Side-chain changes in a nanobody against a DUF3179 domain-containing protein

The target is a DUF3179 domain-containing protein from Bryobacterales.

Target sequence: MKPHRRTFLALLLGAPWAALPAERSARGTLTMAGGRPALRTPAGALVYPSGDEPTMGVLRDQRLLGFDMELMGAFTSPDRFTVNPIHTRSIFVHRDGKRLMVTYWCDVCAIRTYTPGKCWCCQEETALDLREKDDAP

Starting nanobody, numbered sequentially rather than by an antibody scheme: QVQLQESGGGLVQAGGSLRLSCAGSGRTSRIDVMAWFRQAPGKEREFVSSINYSGSKIVYRDSVKGRFTIARDNAANAVYLQMNSLKPEDTAVYYCAAYIEEIGEVYWGQGTQVTVSS

A model of the two together, with the target as the first chain:
């Protein structure tokens, strides 16, 4: 048989148009458990997020501990959650009835970024700035 | 993603002027900030100037303030740097940078050489 059915299915599943799993939400209070970031759900269970190094940099930002956080991505098990690396879509704080983006502001360059640390532009430290998402970037 | 190409570099005598250009192509997403950096041999790359999408926020490195002017053309996805009163200390490779806030990504051009002779 010219193409095997398994080979075609693998290629079709690997295509850029393949359906992705529905994006899910993980919600809870940001805490540290066993030396790593965790979300404590309202039921008291722990969900352990993972992601790329910039994502883990946000989740290890001590200024966020104790906040009610919402992460977008996918569960890989009931207690493990992979975070979408696009932070404008995937890392939020809920406070005072508002859903706030976790952002970092550089006063010198007037640049908003989504990872803690130094501004890519001027190398000065950025400030944590929790703010509502605007529709017009 | 976004591809950036600088042009307009060259050799100029101190006190002279050059105009650098940088054109972006590829992605259709809005480029929220465009910037110029420079790197002299043996030194770290340093910020020169930046401009946001509307042009309402413009930043200059102190040592170029009053001599350099940044501008952008959003229809062309382009940024420009008018460099006047050039000094030998301005000699460097000049890099264009583009920041797409929606995805948090910085893109860099290949650089253009500016050499200011005394």
């Amino acid at each position: 048989m010219k193409p095997h059915r398994r080979t075609f299915l693998a290629l079709l599943l690997g295509a850029p148009w393949a359906a992705l799993p529905a994006e899910r939400s993980a919600r809870g209070t940001l805490t540290m458990a066993g030396g790593r970031p965790a979300l404590r759900t309202p039921a008291g269970a722990l969900v352990y997020p993972s992601g790329d190094e910039p994502t883990m940099g946000v989740l290890r930002d001590q200024r966020l501990l104790g906040f009610d956080m919402e992460l977008m991505g996918a569960f890989t098990s009931p207690d493990r959650f992979t975070v979408n690396p696009i932070h404008t879509r995937s890392i939020f704080v809920h406070r005072d009835g508002k859903r706030l983006m976790v952002t970092y502001w550089c006063d010198v360059c007037a640049i908003r970024t989504y990872t803690p640390g130094k501004c890519w532009c001027c190398q000065e430290e950025t400030a944590l700035d929790l703010r509502e998402k605007d529709d017009a970037p | 993603q976004v591809q950036l190409q600088e042009s307009g570099g060259g050799l100029v005598q101190a006190g002279g002027s050059l105009r650098l250009s940088c054109a972006g192509s590829g992605r259709t997403s809005r480029i929220d900030v465009m910037a110029w950096f420079r790197q002299a041999p043996g030194k770290e790359r340093e910020f020169v100037s930046s401009i946001n999408y509307s042009g309402s926020k413009i930043v200059y490195r102190d040592s170029v303030k009053g001599r350099f002017t940044i501008a952008r053309d959003n229809a062309a996805n382009a940024v420009y740097l008018q460099m006047n009163s050039l000094k030998p200390e301005d000699t460097a490779v000049y890099y264009c940078a583009a920041y797409i806030e929606e995805i948090g990504e910085v893109y860099w051009g290949q650089g253009t050489q500016v050499t200011v002779s005394s």

Every structure and outcome described here comes from computation, and none from measurement.

Design 1. The nanobody changes D32S and Y99P score far below the starting design, our initial reference. In the reference, Y99 in CDR3 lies against target I111, R112 and W120 and hydrogen bonds to the R112 backbone, while D32 in CDR1 has no stable contact. The variant has no reliable binding mode. Proline removes the ring and hydroxyl and constrains the loop, a plausible cause, although the two changes are not separated.

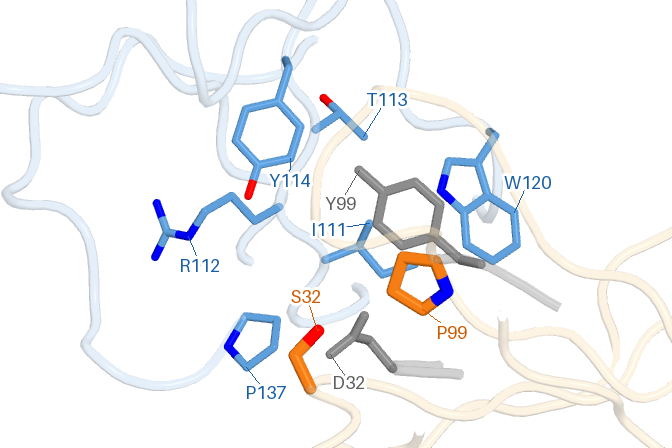
Y99P and D32S near target I111, R112, Y114 and W120, with old side chains gray, new ones orange and target residues blue. The close-ups each come from a single predicted structure, whose polar contacts are dashed; the text follows the consensus of the predictions, so the two can differ.

Design 2. With V33I and Y99Q, predicted affinity falls sharply. V33 in CDR1 originally touches target I111, next to the surface covered by binder Y99, but the new complex is too uncertain to assign contacts. Glutamine can still form hydrogen bonds, yet it probably cannot replace a broad aromatic face. The larger side chain at 33 may also contribute.

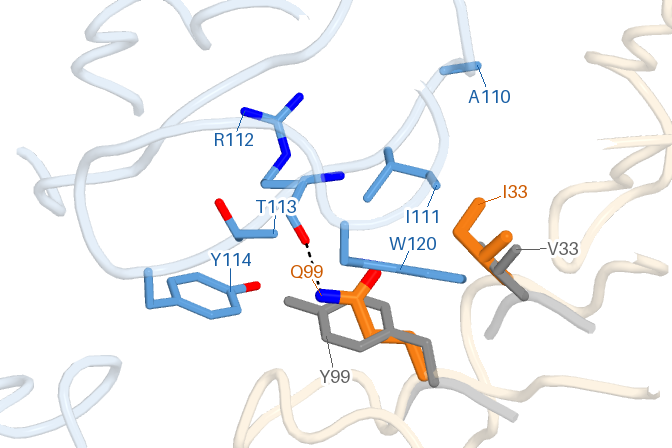
Y99Q and V33I with target A110, I111, R112 and W120.

Design 3. Combining D32G with V59L gives a large predicted loss. V59 in CDR2 rests on the target loop residues V108 and C109, and after the changes the nanobody cannot be placed with confidence. Leucine preserves hydrophobicity but alters reach and shape, while glycine at 32 may loosen CDR1. Either could be responsible.

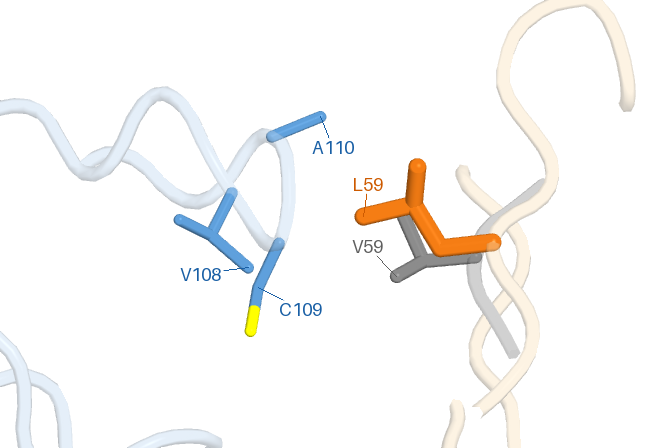
V59L beside target V108, C109 and A110.

Design 4. The pair A97W and E102M, both in CDR3, ranks far worse than the reference. A97 sits against target W120, while E102 bonds to target T88 through its own backbone and forms a salt bridge with target R89. No dependable complex emerges for the variant. Tryptophan may overfill a space suited to a methyl group, and methionine has no charge for the salt bridge.

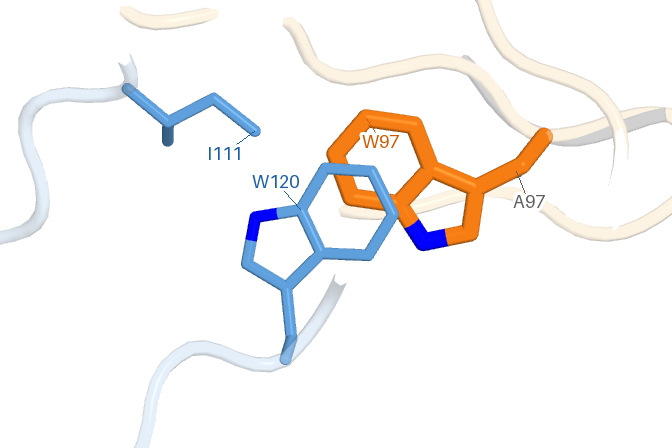
A97W laid onto the reference pose, with target I111 and W120.

Design 5. S56T with E102S is computed to be strongly unfavorable. S56 in CDR2 has no persistent target partner, so suspicion falls on E102, whose pairing with target R89 a short, neutral serine cannot reproduce. The backbone bond to target T88 could survive in principle, but the variant's placement is too doubtful to tell.

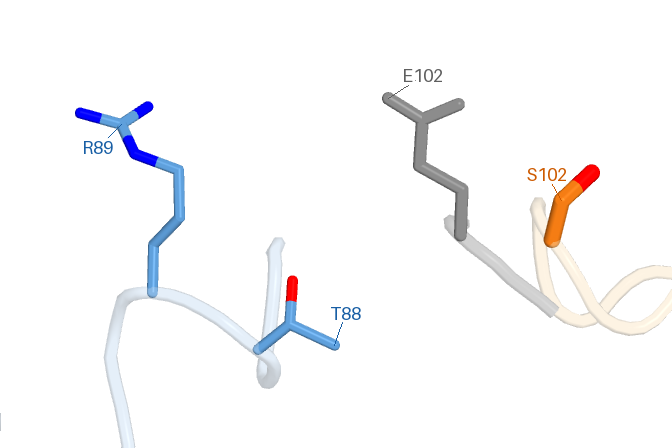
E102S with target T88 and R89.

Design 6. Predicted affinity falls steeply with R30I and K57R. K57 in CDR2 lies against target A110, whereas R30 in CDR1 makes no lasting contact. Arginine keeps the positive charge at 57 but has a broader tip, which might fit less well. With no trustworthy structure for the variant, the contacts do not explain so large an effect.

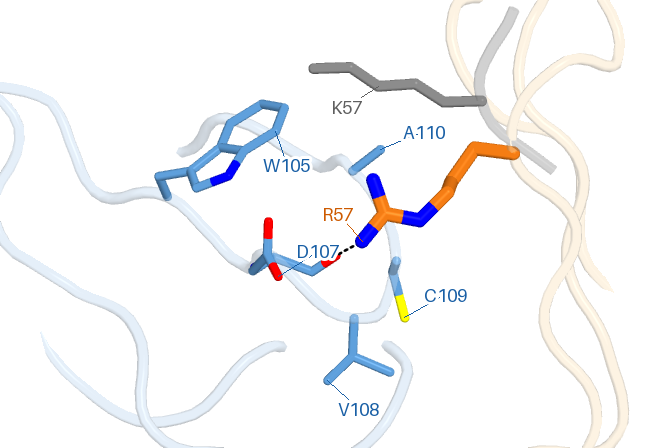
K57R near target W105, D107, C109 and A110.

Design 7. A35K and Y99F together score far below the reference. A35 in CDR1 only grazes target W120, and lysine would bring a long, charged chain toward that hydrophobic surface. Phenylalanine keeps the ring at 99 but lacks the hydroxyl that bonds to the backbone of target R112. Both are plausible costs, and the binding mode is left unresolved.

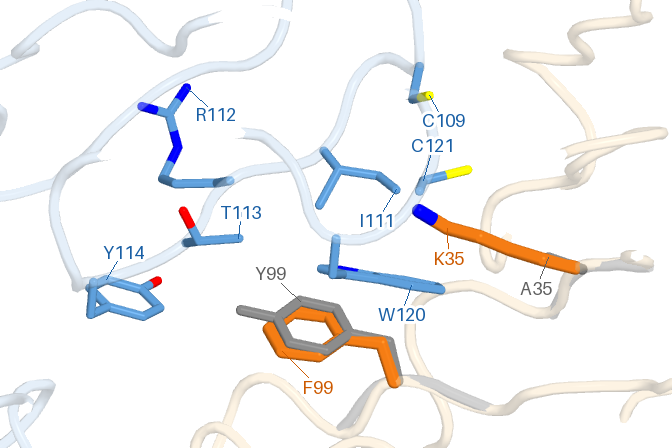
Y99F and A35K laid onto the reference pose, with target I111, R112, W120 and C121.

Design 8. K57Y plus A97D produces a large predicted loss. The original residues touch target A110 and W120, respectively, and their replacements cannot be located reliably on the target. Burying an aspartate against tryptophan would strip water from a charge with little in return. A rigid tyrosine at 57 may be a further burden.

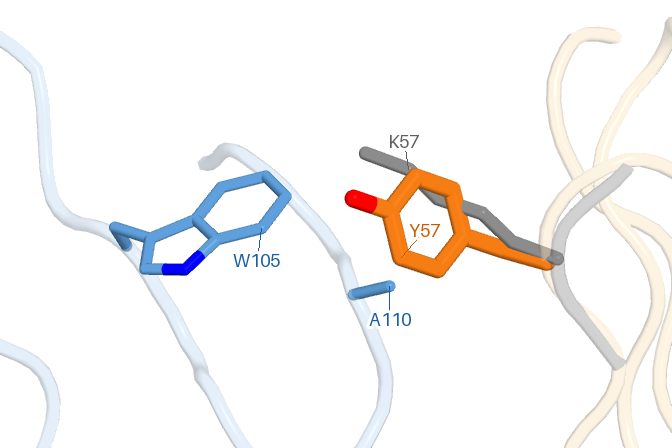
K57Y laid onto the reference pose, with target W105 and A110.

Design 9. With R30S and Y99F, the nanobody ranks far worse, and no convincing complex is modelled. Because R30 has no regular contact, the clearest loss at the interface is the bond from the Y99 hydroxyl to the target R112 backbone. This suggests that a ring alone is insufficient. However, R30 also changes in design 6, so an indirect role for it remains possible.

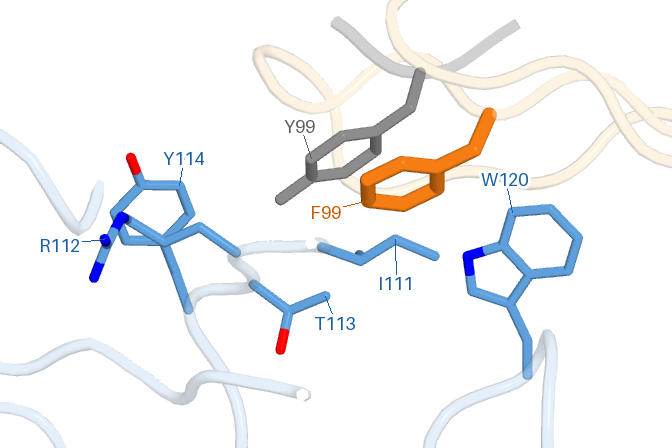
Y99F with target I111, R112, Y114 and W120.

Design 10. The CDR1 changes V33I and A35I are computed to be highly unfavorable. In the reference, V33 meets target I111 and A35 just reaches target W120; the variant has no settled position. Adding hydrophobic bulk near a hydrophobic patch also requires the shapes to match, and two isoleucines, each branched close to the backbone, may crowd this space.

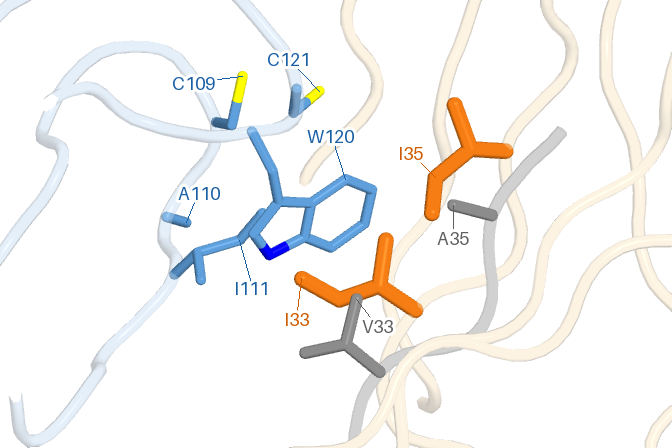
V33I and A35I near target C109, I111, W120 and C121.

Design 11. With V33L and G55R, predicted affinity rises sharply, and this design becomes the reference. Where V33 touches only target I111, L33 reaches C109, I111, W120 and C121. Position 55 in CDR2 has no stable contact before or after. The pose shifts, so binder V59 loses target C109 and binder Y99 stops packing against R112, though it keeps its hydrogen bond. Binder E101 now bonds to target Y114 through its backbone instead of its side chain. Leucine branches farther out than valine or isoleucine and probably fills the patch better, but a contribution from G55R cannot be excluded.

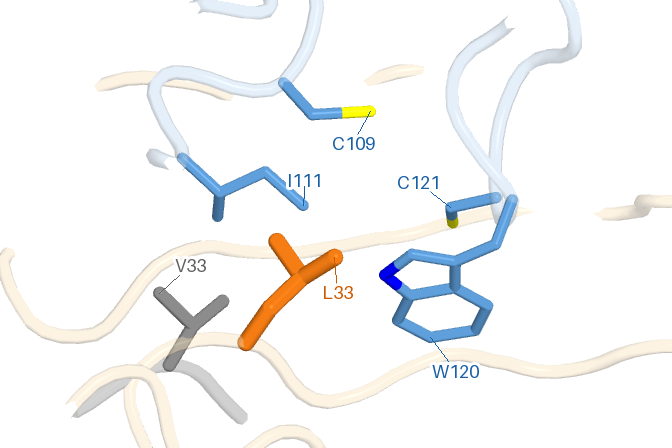
V33L with target C109, I111, W120 and C121.

Design 12. Adding E102D and I103V scores below the new reference. At this stage E102 bonds through its backbone to target T88, without the earlier salt bridge, and I103 brushes target I86. In the variant, D102 only skims T88, V103 has no consistent partner, and binder E101 loses its packing against target Y114. Each change keeps the chemical class but removes a carbon, suggesting that reach matters along this part of CDR3.

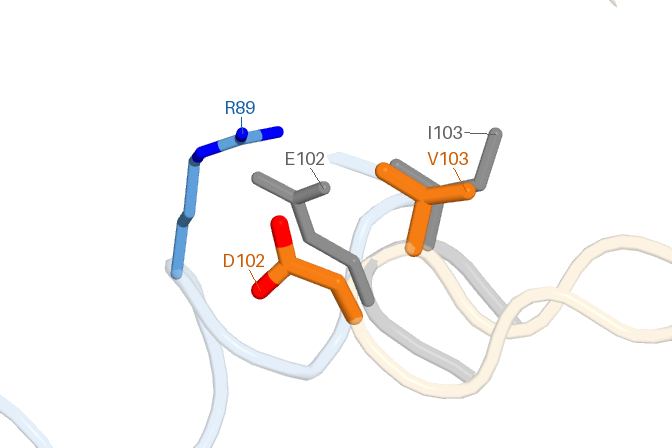
E102D and I103V with target R89.

Design 13. N52D with Y99F brings a large predicted loss and leaves the binding mode uncertain. N52 in CDR2 lightly touches target C109 and A110, where a new charge may be unwelcome. Y99 covers target I111 and W120 and bonds to the R112 backbone. Y99F has now fared badly with three different companions, which strengthens the inference that the hydroxyl matters.

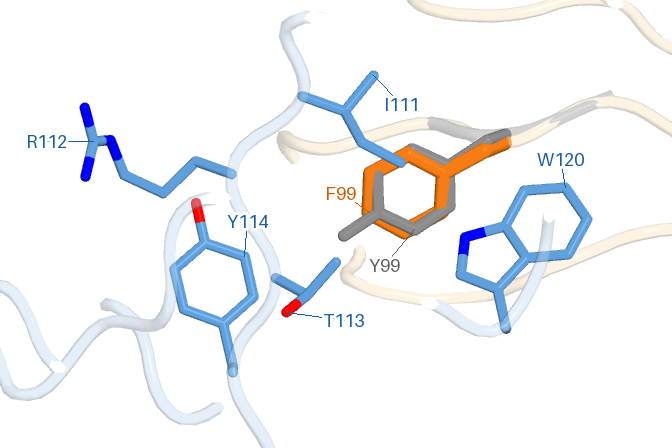
Y99F laid onto the reference pose, with target I111, R112 and W120.

Design 14. S54D with I100V brings a predicted gain, and both changes join V33L and G55R in the reference. Neither position 54 in CDR2 nor position 100 in CDR3 holds a steady contact, before or after. Elsewhere, binder K57 gains packing against target C109, and binder I103 settles onto target I86. The changes may act by adjusting their loops, but the contacts do not reveal how, or which one matters.

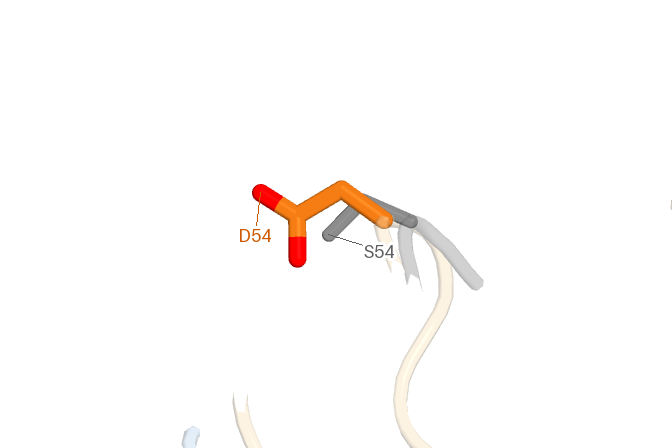
S54D, with no target residue near enough to be drawn.

Design 15. K57H and E102G rank far worse than this reference. K57 hydrogen bonds to the backbone of target D107 and lies along C109 and A110, whereas H57 keeps only A110. G102 loses the backbone bond to target T88. Binder E101 also loses its bonds to the target R112 backbone and to Y114, and binder I103 no longer packs against target I86. Histidine probably lacks lysine's reach, while glycine may make CDR3 too flexible to hold its neighbors in place.

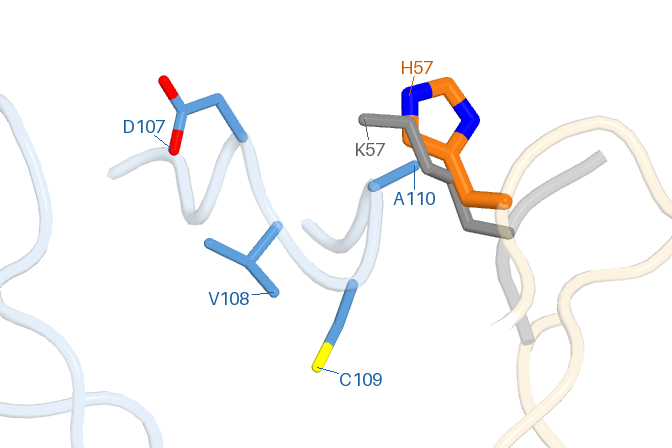
K57H with target D107, V108, C109 and A110.

Design 16. L33M and Y99K are computed to be strongly unfavorable. Both original residues touch target I111 and W120, so this pair disturbs one patch at two points, and no reliable complex results. Methionine is hydrophobic but lacks leucine's branched shape, and lysine replaces an aromatic ring with a flexible, charged chain. Their separate costs are unknown.

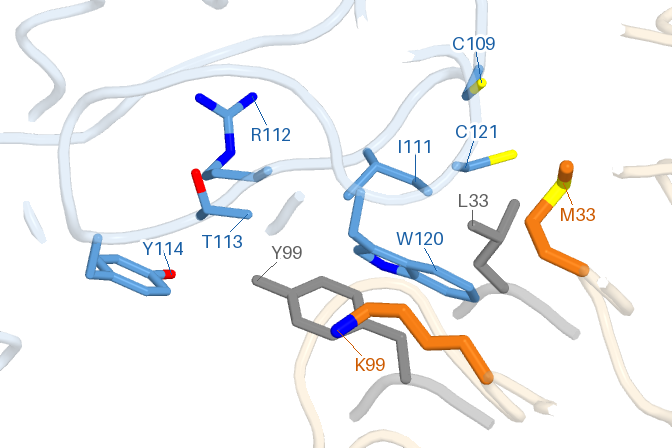
Y99K and L33M near target C109, I111, R112, W120 and C121.

Design 17. Predicted affinity falls a long way with Y99S and E101W. In the reference, both side chains hydrogen bond to the backbone of target R112, and E101 also lies against R112 and uses its own backbone to bond to target Y114. The variant's contacts cannot be established. Serine is probably too short to stand in for tyrosine, and tryptophan cannot accept hydrogen bonds as a carboxylate does.

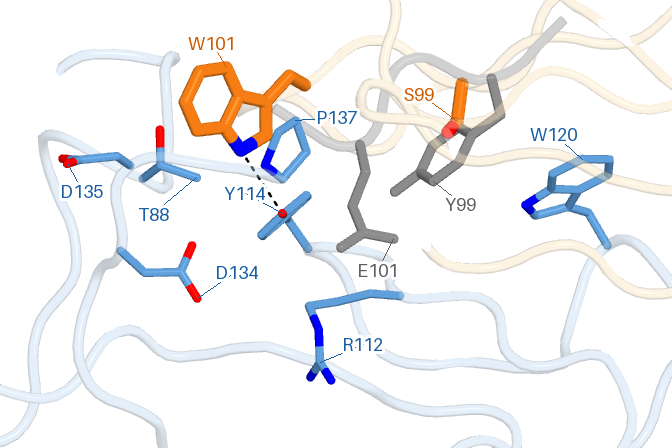
E101W and Y99S with target T88, R112, Y114 and W120.

Design 18. L33P with I103L scores far below the reference, with no well-defined placement on the target. Proline is unlikely to span target C109, I111, W120 and C121 as L33 does, and it may distort CDR1. Leucine at 103 alters the shape presented to target I86, which seems milder but is not tested alone.

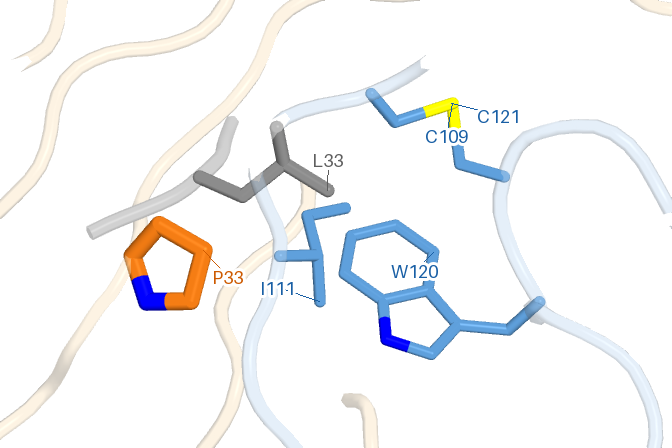
L33P with target C109, I111, W120 and C121.

The best design overall is design 14, which carries V33L, S54D, G55R and I100V. It ranks far better than the start and has a confidently predicted interface.

Final sequence: QVQLQESGGGLVQAGGSLRLSCAGSGRTSRIDLMAWFRQAPGKEREFVSSINYDRSKIVYRDSVKGRFTIARDNAANAVYLQMNSLKPEDTAVYYCAAYVEEIGEVYWGQGTQVTVSS

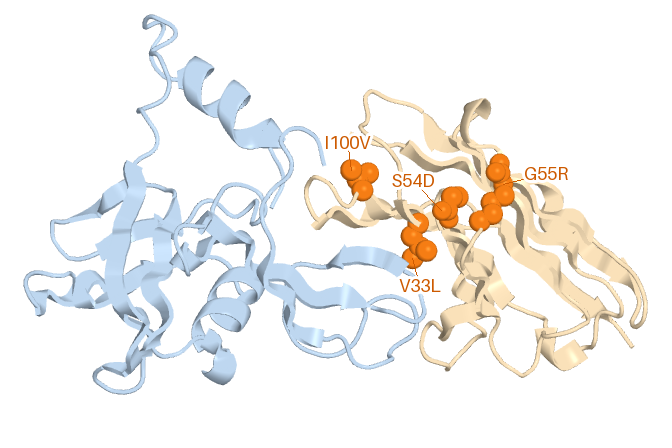
The whole final complex, with the target pale blue, the binder pale orange and side chains that differ from the start as orange spheres.

The predictions favor a binder that covers the hydrophobic patch formed by target C109, I111, W120 and C121. Leucine at binder position 33 spans this patch. Binder F37, A97, V106 and W108 gather around target W120, while binder F47 meets target C121 and binder V59 meets target V108. Of these, F37, F47, V106 and W108 are never varied, so their value is inferred from contacts alone. At 99 the preference is for tyrosine, whose ring covers target I111 and W120 while its hydroxyl reaches the R112 backbone.

Around that core, the predictions favor long polar side chains: lysine at 57 to reach the target D107 backbone, glutamate at 101 to engage target R112 and Y114, and glutamate at 102, whose backbone bonds to target T88. Isoleucine at 103 adds hydrophobic contact with target I86. Binder D54, R55 and V100 accompany predicted gains without steady contacts of their own.

The predictions disfavor replacing Y99, adding bulk or charge at the small residues 35 and 97, putting isoleucine, methionine or proline at 33, and exchanging K57, E102 or I103, even for similar residues. Since every design changes two positions at once, each of these preferences remains an inference from paired changes.